Interviewer: The target is an outer membrane lipoprotein from Hyphomicrobiales, possibly just one domain of it: MASSPFDGQWIGTDGVAVSTLRNGTFESRSVQTGEQLTSGTYGVRDQSTIDLDFYSIKSQKRTTAACLLVSRNQMNCTLASGTRFVLNRRQA

The starting binder is a nanobody: EVQLVESGGGLVQAGGFLRLSCELRGSTSSTNVTAWFRQAPGKEREFVAGMARNGFYAEFVKGRFTISRDNAKSTVYLQMSSLKPEDTAIYFCARSDGGFLLDDEDEYDYWGRGTQVTVSS

A model of the two together, with the target as the first chain:
Amino acid sequence: MASSPFDGQWIGTDGVAVSTLRNGTFESRSVQTGEQLTSGTYGVRDQSTIDLDFYSIKSQKRTTAACLLVSRNQMNCTLASGTRFVLNRRQA
Amino acid sequence: EVQLVESGGGLVQAGGFLRLSCELRGSTSSTNVTAWFRQAPGKEREFVAGMARNGFYAEFVKGRFTISRDNAKSTVYLQMSSLKPEDTAIYFCARSDGGFLLDDEDEYDYWGRGTQVTVSS
């Protein structure tokens, strides 16, 4: 059975958070402490694009981001605010 | 106890440049995200640039500002060039021990007092 190319663990180039995508769910945790930072979902827009919809626990805000899978191991993302970030896949 | 001390603000003509410094005093060795925010009179505080493993910037910066870090001096710098009157604001340094929305002021735990930047036409 094939898994989604988006599923797995992803870490930002900033090294602050690790994000887990699994079966439409999205969750991020601090690399340093393991504390949960976000909770939410992702929806698939097309074969290379997902939309994140999530809640930040620290700021108590709900927001969105769009992420483009530019290689097997990299997604380029843009928050609704316009801020860009990059996610790199960790080994499964 | 973490303290952030900003310096380098001042008055400059449009088109000019300034370098802001944010010195970190005290020890927090877990998450190392330092950012600059700014607040103009009558406006909400807005994200400018941040430094974690690498720099990241608000869209309005458009390559005019560069953030950098000198670990030996525990200092983060904001090099500002091509300054415009719209850049006039109090610039605040902030540090987060962990967060996902690093362009959001509510993700930051420690704040400096701010340094005034004034850009005249």

How does it sit?

Designer: Mostly through CDR3, numbering sequentially along each chain. Binder F100 lies against target F26, S28, T38, F54 and F85, with binder L101 beside it. The binder's acidic D104, D106, E107 and D109 face the target's K58–K61 stretch, while CDR2 meets target T13 and D14. All structures and binding outcomes here are computed, not measured.

Interviewer: Quick sanity check on L102S: gain, loss, or wash?

Designer: A large predicted loss. Binder L102 only grazes target D14 and V16, yet serine leaves no reliable pose. The leucine may support the loop's shape, since those light contacts explain little.

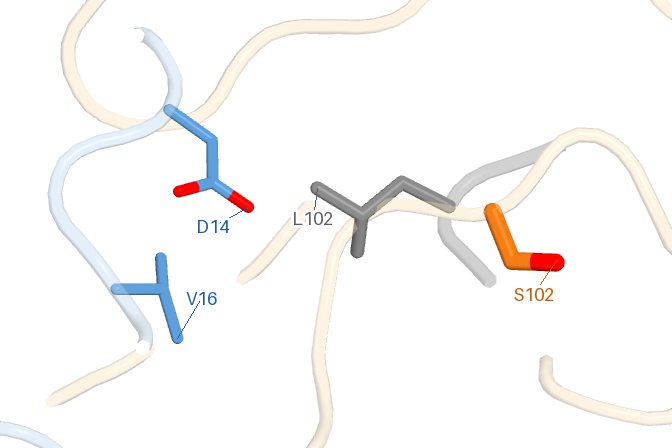
Binder L102S near target D14 and V16, with the old side chain gray, the new one orange and target residues blue. Each close-up shows one of several predicted models, with close polar atoms joined by dashes; the text counts only contacts that most of the models share.

Interviewer: What's the likely effect of T31W/G98D/D103S?

Designer: Likely a loss in binding. Binder D98 forms a salt bridge with target K58 but sits near the like-charged E35. Binder S103 drops the hydrogen bonds to target S81 and T83, W31 hardly engages, and F100 loses target F26 and F85. No single replacement can be blamed.

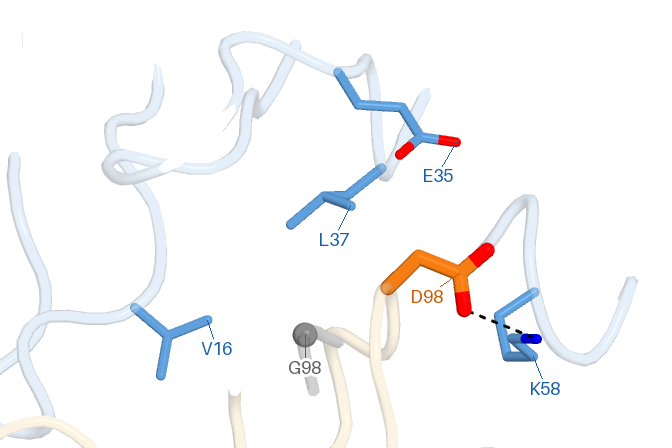
Binder G98D with target V16, E35, L37 and K58.

Interviewer: Can E59Y/E107Q out-bind the baseline?

Designer: No, it is predicted to fall far short, without a dependable pose. Binder E59 has no steady contact, whereas E107 hydrogen-bonds to target S56, S59 and K58. Removing its charge beside a lysine-rich stretch is a plausible cause, but isn't tested alone.

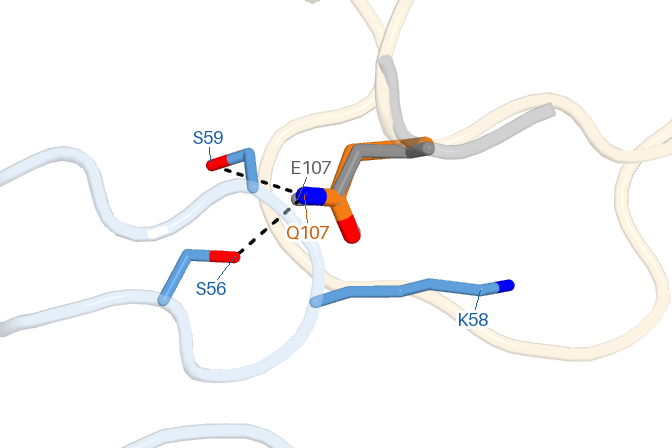
Binder E107Q with target S56, K58 and S59.

Interviewer: Is R53L/S96L/L101N worth pursuing for binding?

Designer: Not for binding; the prediction is about level, so the baseline stays. Binder N101 loosens the leucine's packing on target F54, S56, T63 and L79. Binder L53 trades target T13 for a backbone bond with D14 and packing on G15, while L96 stays peripheral. Gains and losses may cancel.

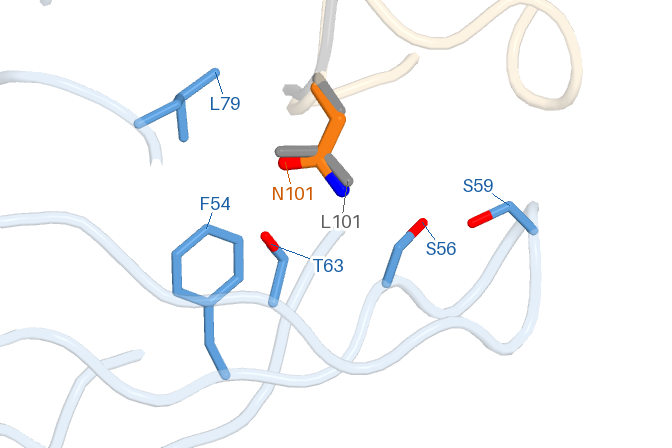
Binder L101N with target F54, S56, S59, T63 and L79.

Interviewer: And L101P/E107Y: gain, loss, or wash?

Designer: A heavy predicted loss, with no credible pose. Proline could distort the binder's CDR3 where L101 meets target F54 and L79, and tyrosine removes the carboxylate that bonds to target S56 and S59. Either could be responsible.

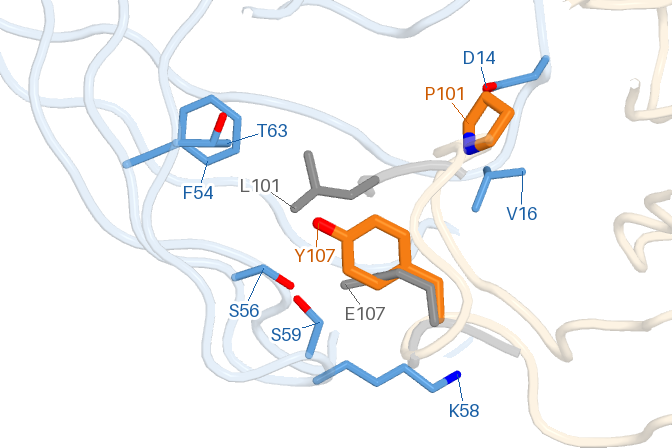
Binder L101P/E107Y laid onto the earlier pose, with target D14, V16, F54, S56, K58, S59 and T63.

Interviewer: What should we expect from D103Q?

Designer: Likely a gain in binding, and it becomes the baseline. Oddly, binder Q103 gives up hydrogen bonds to target S81 and T83, only brushing T83 and R84. Meanwhile, binder N54 gains a bond to target T13's backbone, and F56 settles on target D14. The binder may seat better overall; local contacts don't explain it.

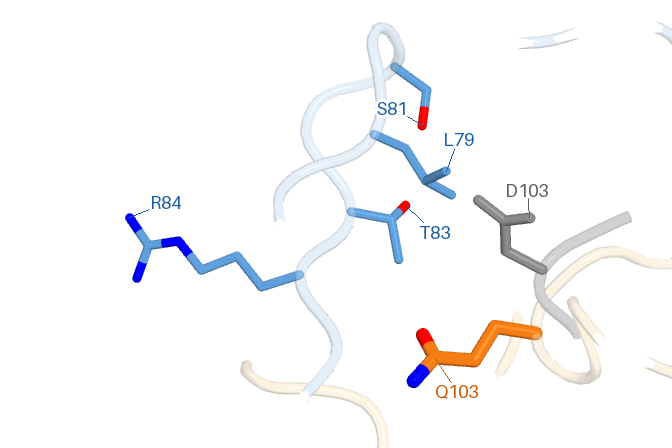
Binder D103Q with target L79, S81, T83 and R84.

Interviewer: Can S96I/D106V beat that baseline?

Designer: No, it falls short in the prediction. Valine cannot keep binder D106's salt bridge to target K61. Binder I96 rests against target K58 where serine makes a hydrogen bond, and G98's backbone bond to that lysine also goes. These lysines seem to favor polar partners.

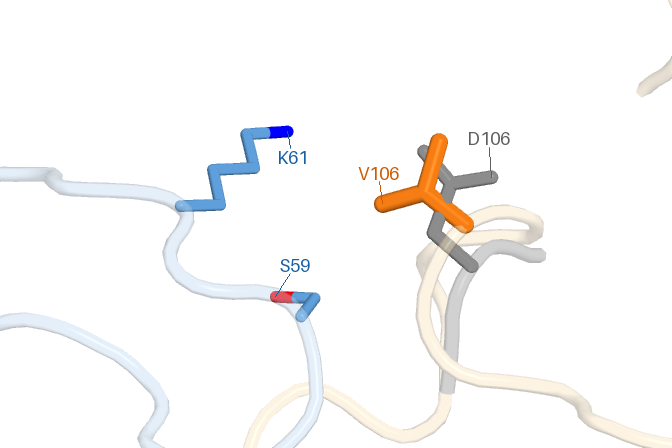
Binder D106V with target S59 and K61.

Interviewer: Is A52R/L102H/Q103Y worth pursuing?

Designer: No, it is predicted to bind far worse, and no convincing pose emerges. Binder A52 and L102 both lie by target V16, and Q103 by T83. Larger or more polar side chains may not fit there, but the effects are inseparable.

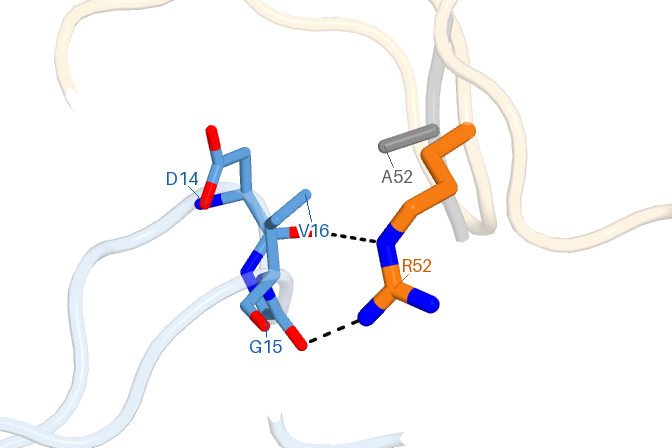
Binder A52R with target D14, G15 and V16.

Interviewer: Quick check on D104T/D109P: which way does it go?

Designer: A large predicted loss, and the pose shifts. Binder T104 abandons the salt bridge to target K61 and lies against T83, while P109 loses the one to target K58. Binder S96 and G98 also release K58. The acids probably help hold the loop in register.

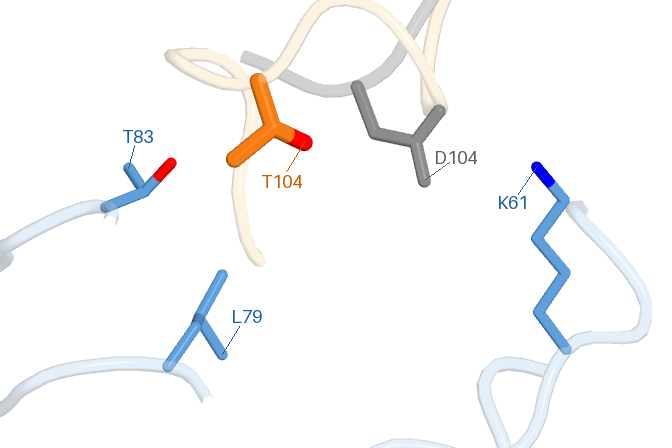
Binder D104T with target K61, L79 and T83.

Interviewer: What's the likely effect of N54Y/G55P?

Designer: Likely a gain, and both carry forward. Binder N54 bonds to target T13's backbone; Y54 instead makes a backbone bond with D14 and covers D14 and G15. A glycine's exposed backbone offers a ring a flat resting place. Binder P55 makes no steady contact but might stiffen CDR2, so the credit stays with the pair.

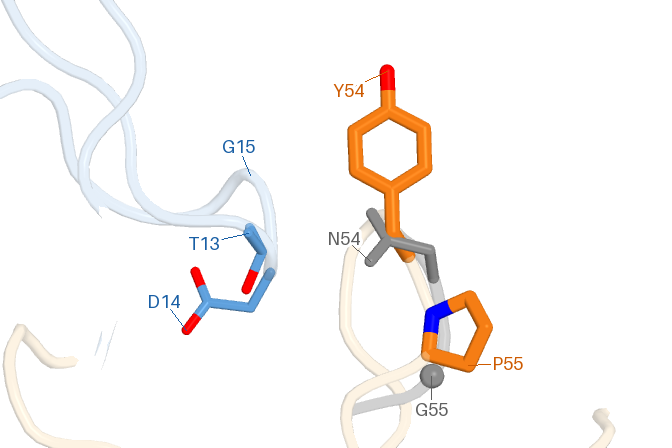
Binder N54Y/G55P with target T13, D14 and G15.

Interviewer: Can Y54F/S96Q/G98R out-bind the baseline?

Designer: No, it is expected to bind worse. Binder F54 still covers target D14 and G15, but the backbone bond disappears. Binder Q96 contributes little, and R98 lies against target E35 and K58, bringing positive charge beside a lysine. The missing hydroxyl alone can't be blamed.

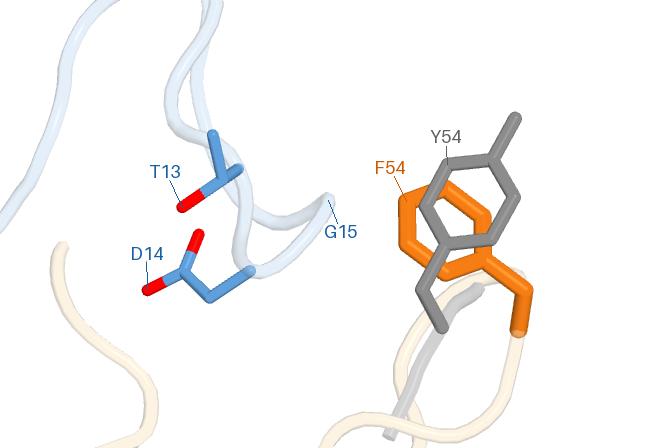
Binder Y54F with target T13, D14 and G15.

Interviewer: Is T31I/G98V/L102V worth taking further?

Designer: No, modelled binding is far worse, with no settled pose. Isoleucine lacks the hydroxyl available to binder T31 for bonding to target Q32. Branched valines could also strain CDR3 at binder G98 and L102, near target V16, though the cause is unresolved.

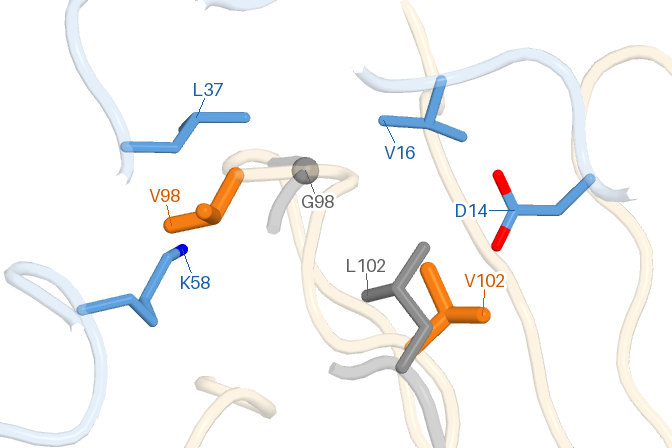
Binder G98V/L102V laid onto the earlier pose, with target D14, V16, L37 and K58.

Interviewer: V33I/G98S: gain, loss, or wash?

Designer: A predicted wash, so neither is kept. Binder I33 sits more snugly on target V16, and binder S98 and S96 recover hydrogen bonds to target K58, while F100 loses target L87. Added contacts need not mean a better prediction.

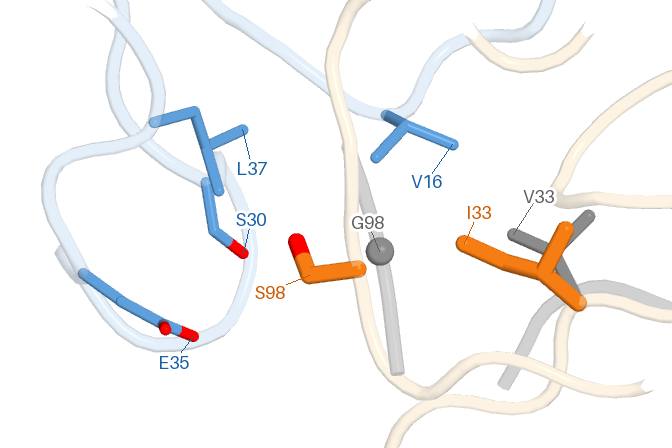
Binder G98S and V33I with target V16, S30, E35 and L37.

Interviewer: What's the likely effect of V33I/S96L/G98D?

Designer: Likely a gain, and all three enter the baseline. Binder D98 hydrogen-bonds to target S30 and T33, rests on L37 and holds K58 through its backbone. Binder Y54 now bonds to the backbone of target T13 and G15, while I33 and L96 touch only lightly. The aspartate looks important: it finds hydroxyl partners here, whereas in the earlier mutant it sits near target E35. Still, this comparison doesn't isolate it.

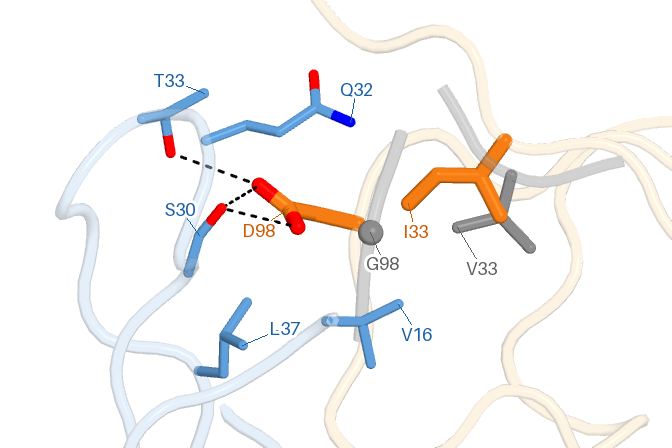
Binder G98D and V33I with target V16, S30, Q32, T33 and L37.

Interviewer: Can G99W/D106V do better than that?

Designer: No, it is predicted to fall far short, lacking a reliable pose. Binder G99 lies close to target V16, A17 and L37, probably leaving little room for tryptophan. Valine also removes binder D106's charge pairing with target K61.

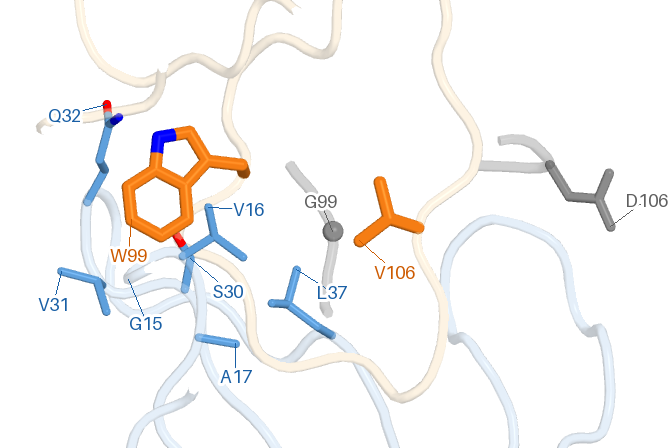
Binder G99W/D106V laid onto the earlier pose, with target G15, V16, A17, S30, V31, Q32 and L37.

Interviewer: Is D109S worth pursuing for binding?

Designer: No, it is predicted to bind worse. Serine loses the salt bridge to target K58 and finds no substitute. Binder D98, D104 and E107 also lose bonds to target K58, K61 and S56, respectively. This lone replacement suggests D109 steadies the wider polar network.

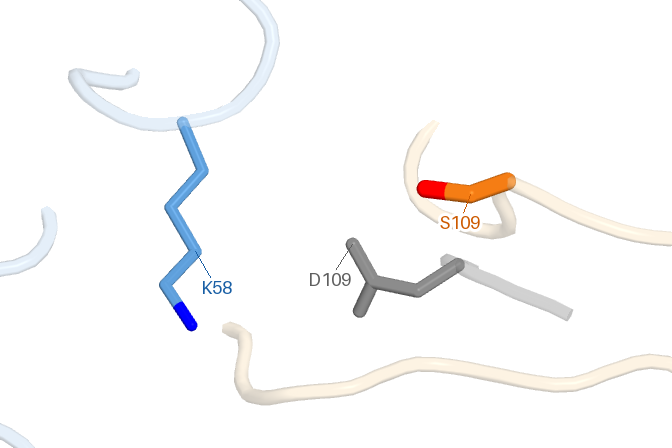
Binder D109S with target K58.

Interviewer: Quick sanity check on Y54S/L101M/L102F: gain, loss, or wash?

Designer: A large predicted loss, with no trustworthy pose. Serine removes the binder's ring over target T13 to G15. Binder L101's fit against target L79 and F85 and L102's against D14 and V16 are altered too, so hydrophobic substitutes aren't shown to be safe.

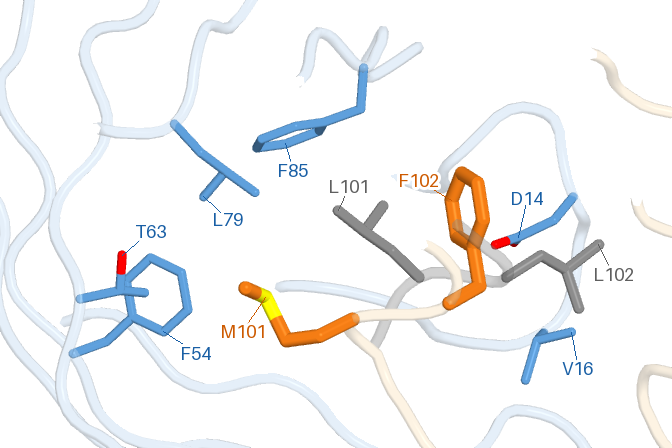
Binder L101M/L102F with target D14, V16, F54, T63, L79 and F85.

Interviewer: What's the likely effect of D98P?

Designer: Likely a loss. Binder P98 merely skims target S30, T33, L37 and K58, keeping none of the aspartate's hydrogen bonds, and D104's bridge to target K61 also goes. That supports a role for D98, although proline's backbone restriction may contribute.

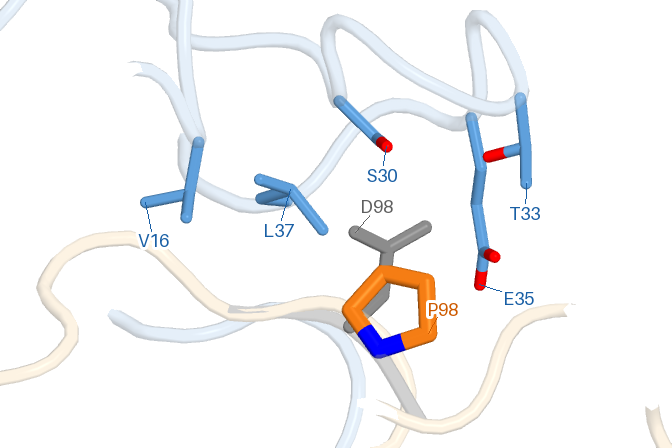
Binder D98P with target V16, S30, T33, E35 and L37.

Interviewer: Can F56A/G99E out-bind the baseline?

Designer: No, it is predicted far weaker, with no dependable pose. Alanine strips away binder F56's packing on target T13 and D14. Glutamate at binder position 99 would put charge and bulk beside hydrophobic target V16 and L37. Both could hurt.

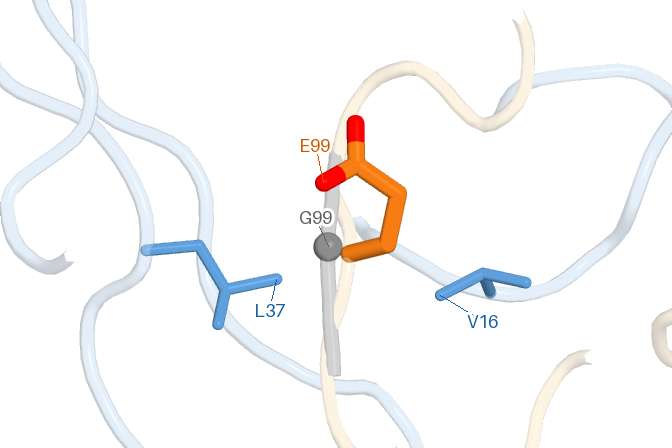
Binder G99E with target V16 and L37.

Interviewer: Which design comes out best overall?

Designer: The one carrying V33I/N54Y/G55P/S96L/G98D/D103Q. It has a confident modelled interface and is predicted to bind far better than the start.

Its sequence is: EVQLVESGGGLVQAGGFLRLSCELRGSTSSTNITAWFRQAPGKEREFVAGMARYPFYAEFVKGRFTISRDNAKSTVYLQMSSLKPEDTAIYFCARLDDGFLLQDEDEYDYWGRGTQVTVSS

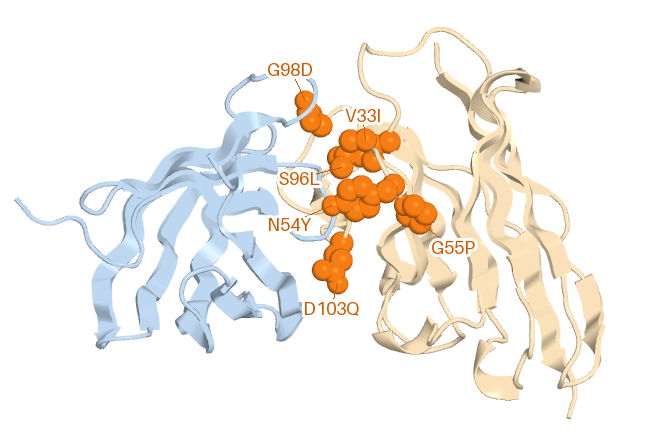
The whole final complex, target pale blue and binder pale orange, with side chains that differ from the start as orange spheres.

Interviewer: So what does this target want from a binder?

Designer: The predictions favor a hydrophobic center with polar anchors around it. Binder F100, never replaced, covers the patch around target F26, F54 and F85, with L101 alongside and L102 against target D14 and V16. Aromatic binder Y54 and F56 cover the target's T13–G15 loop.

They also favor acids at binder positions 104, 106, 107 and 109, facing target K58, K61 and the nearby serines. Aspartate suits binder position 98 when it reaches target S30 and T33, and neutral glutamine is preferred to aspartate at 103.

They argue against removing those anchoring acids, replacing binder L102, enlarging G99 or putting proline at the CDR3 positions tried. The warnings are firmest for L102S, D109S and D98P, each tested alone; the rest come from combined replacements.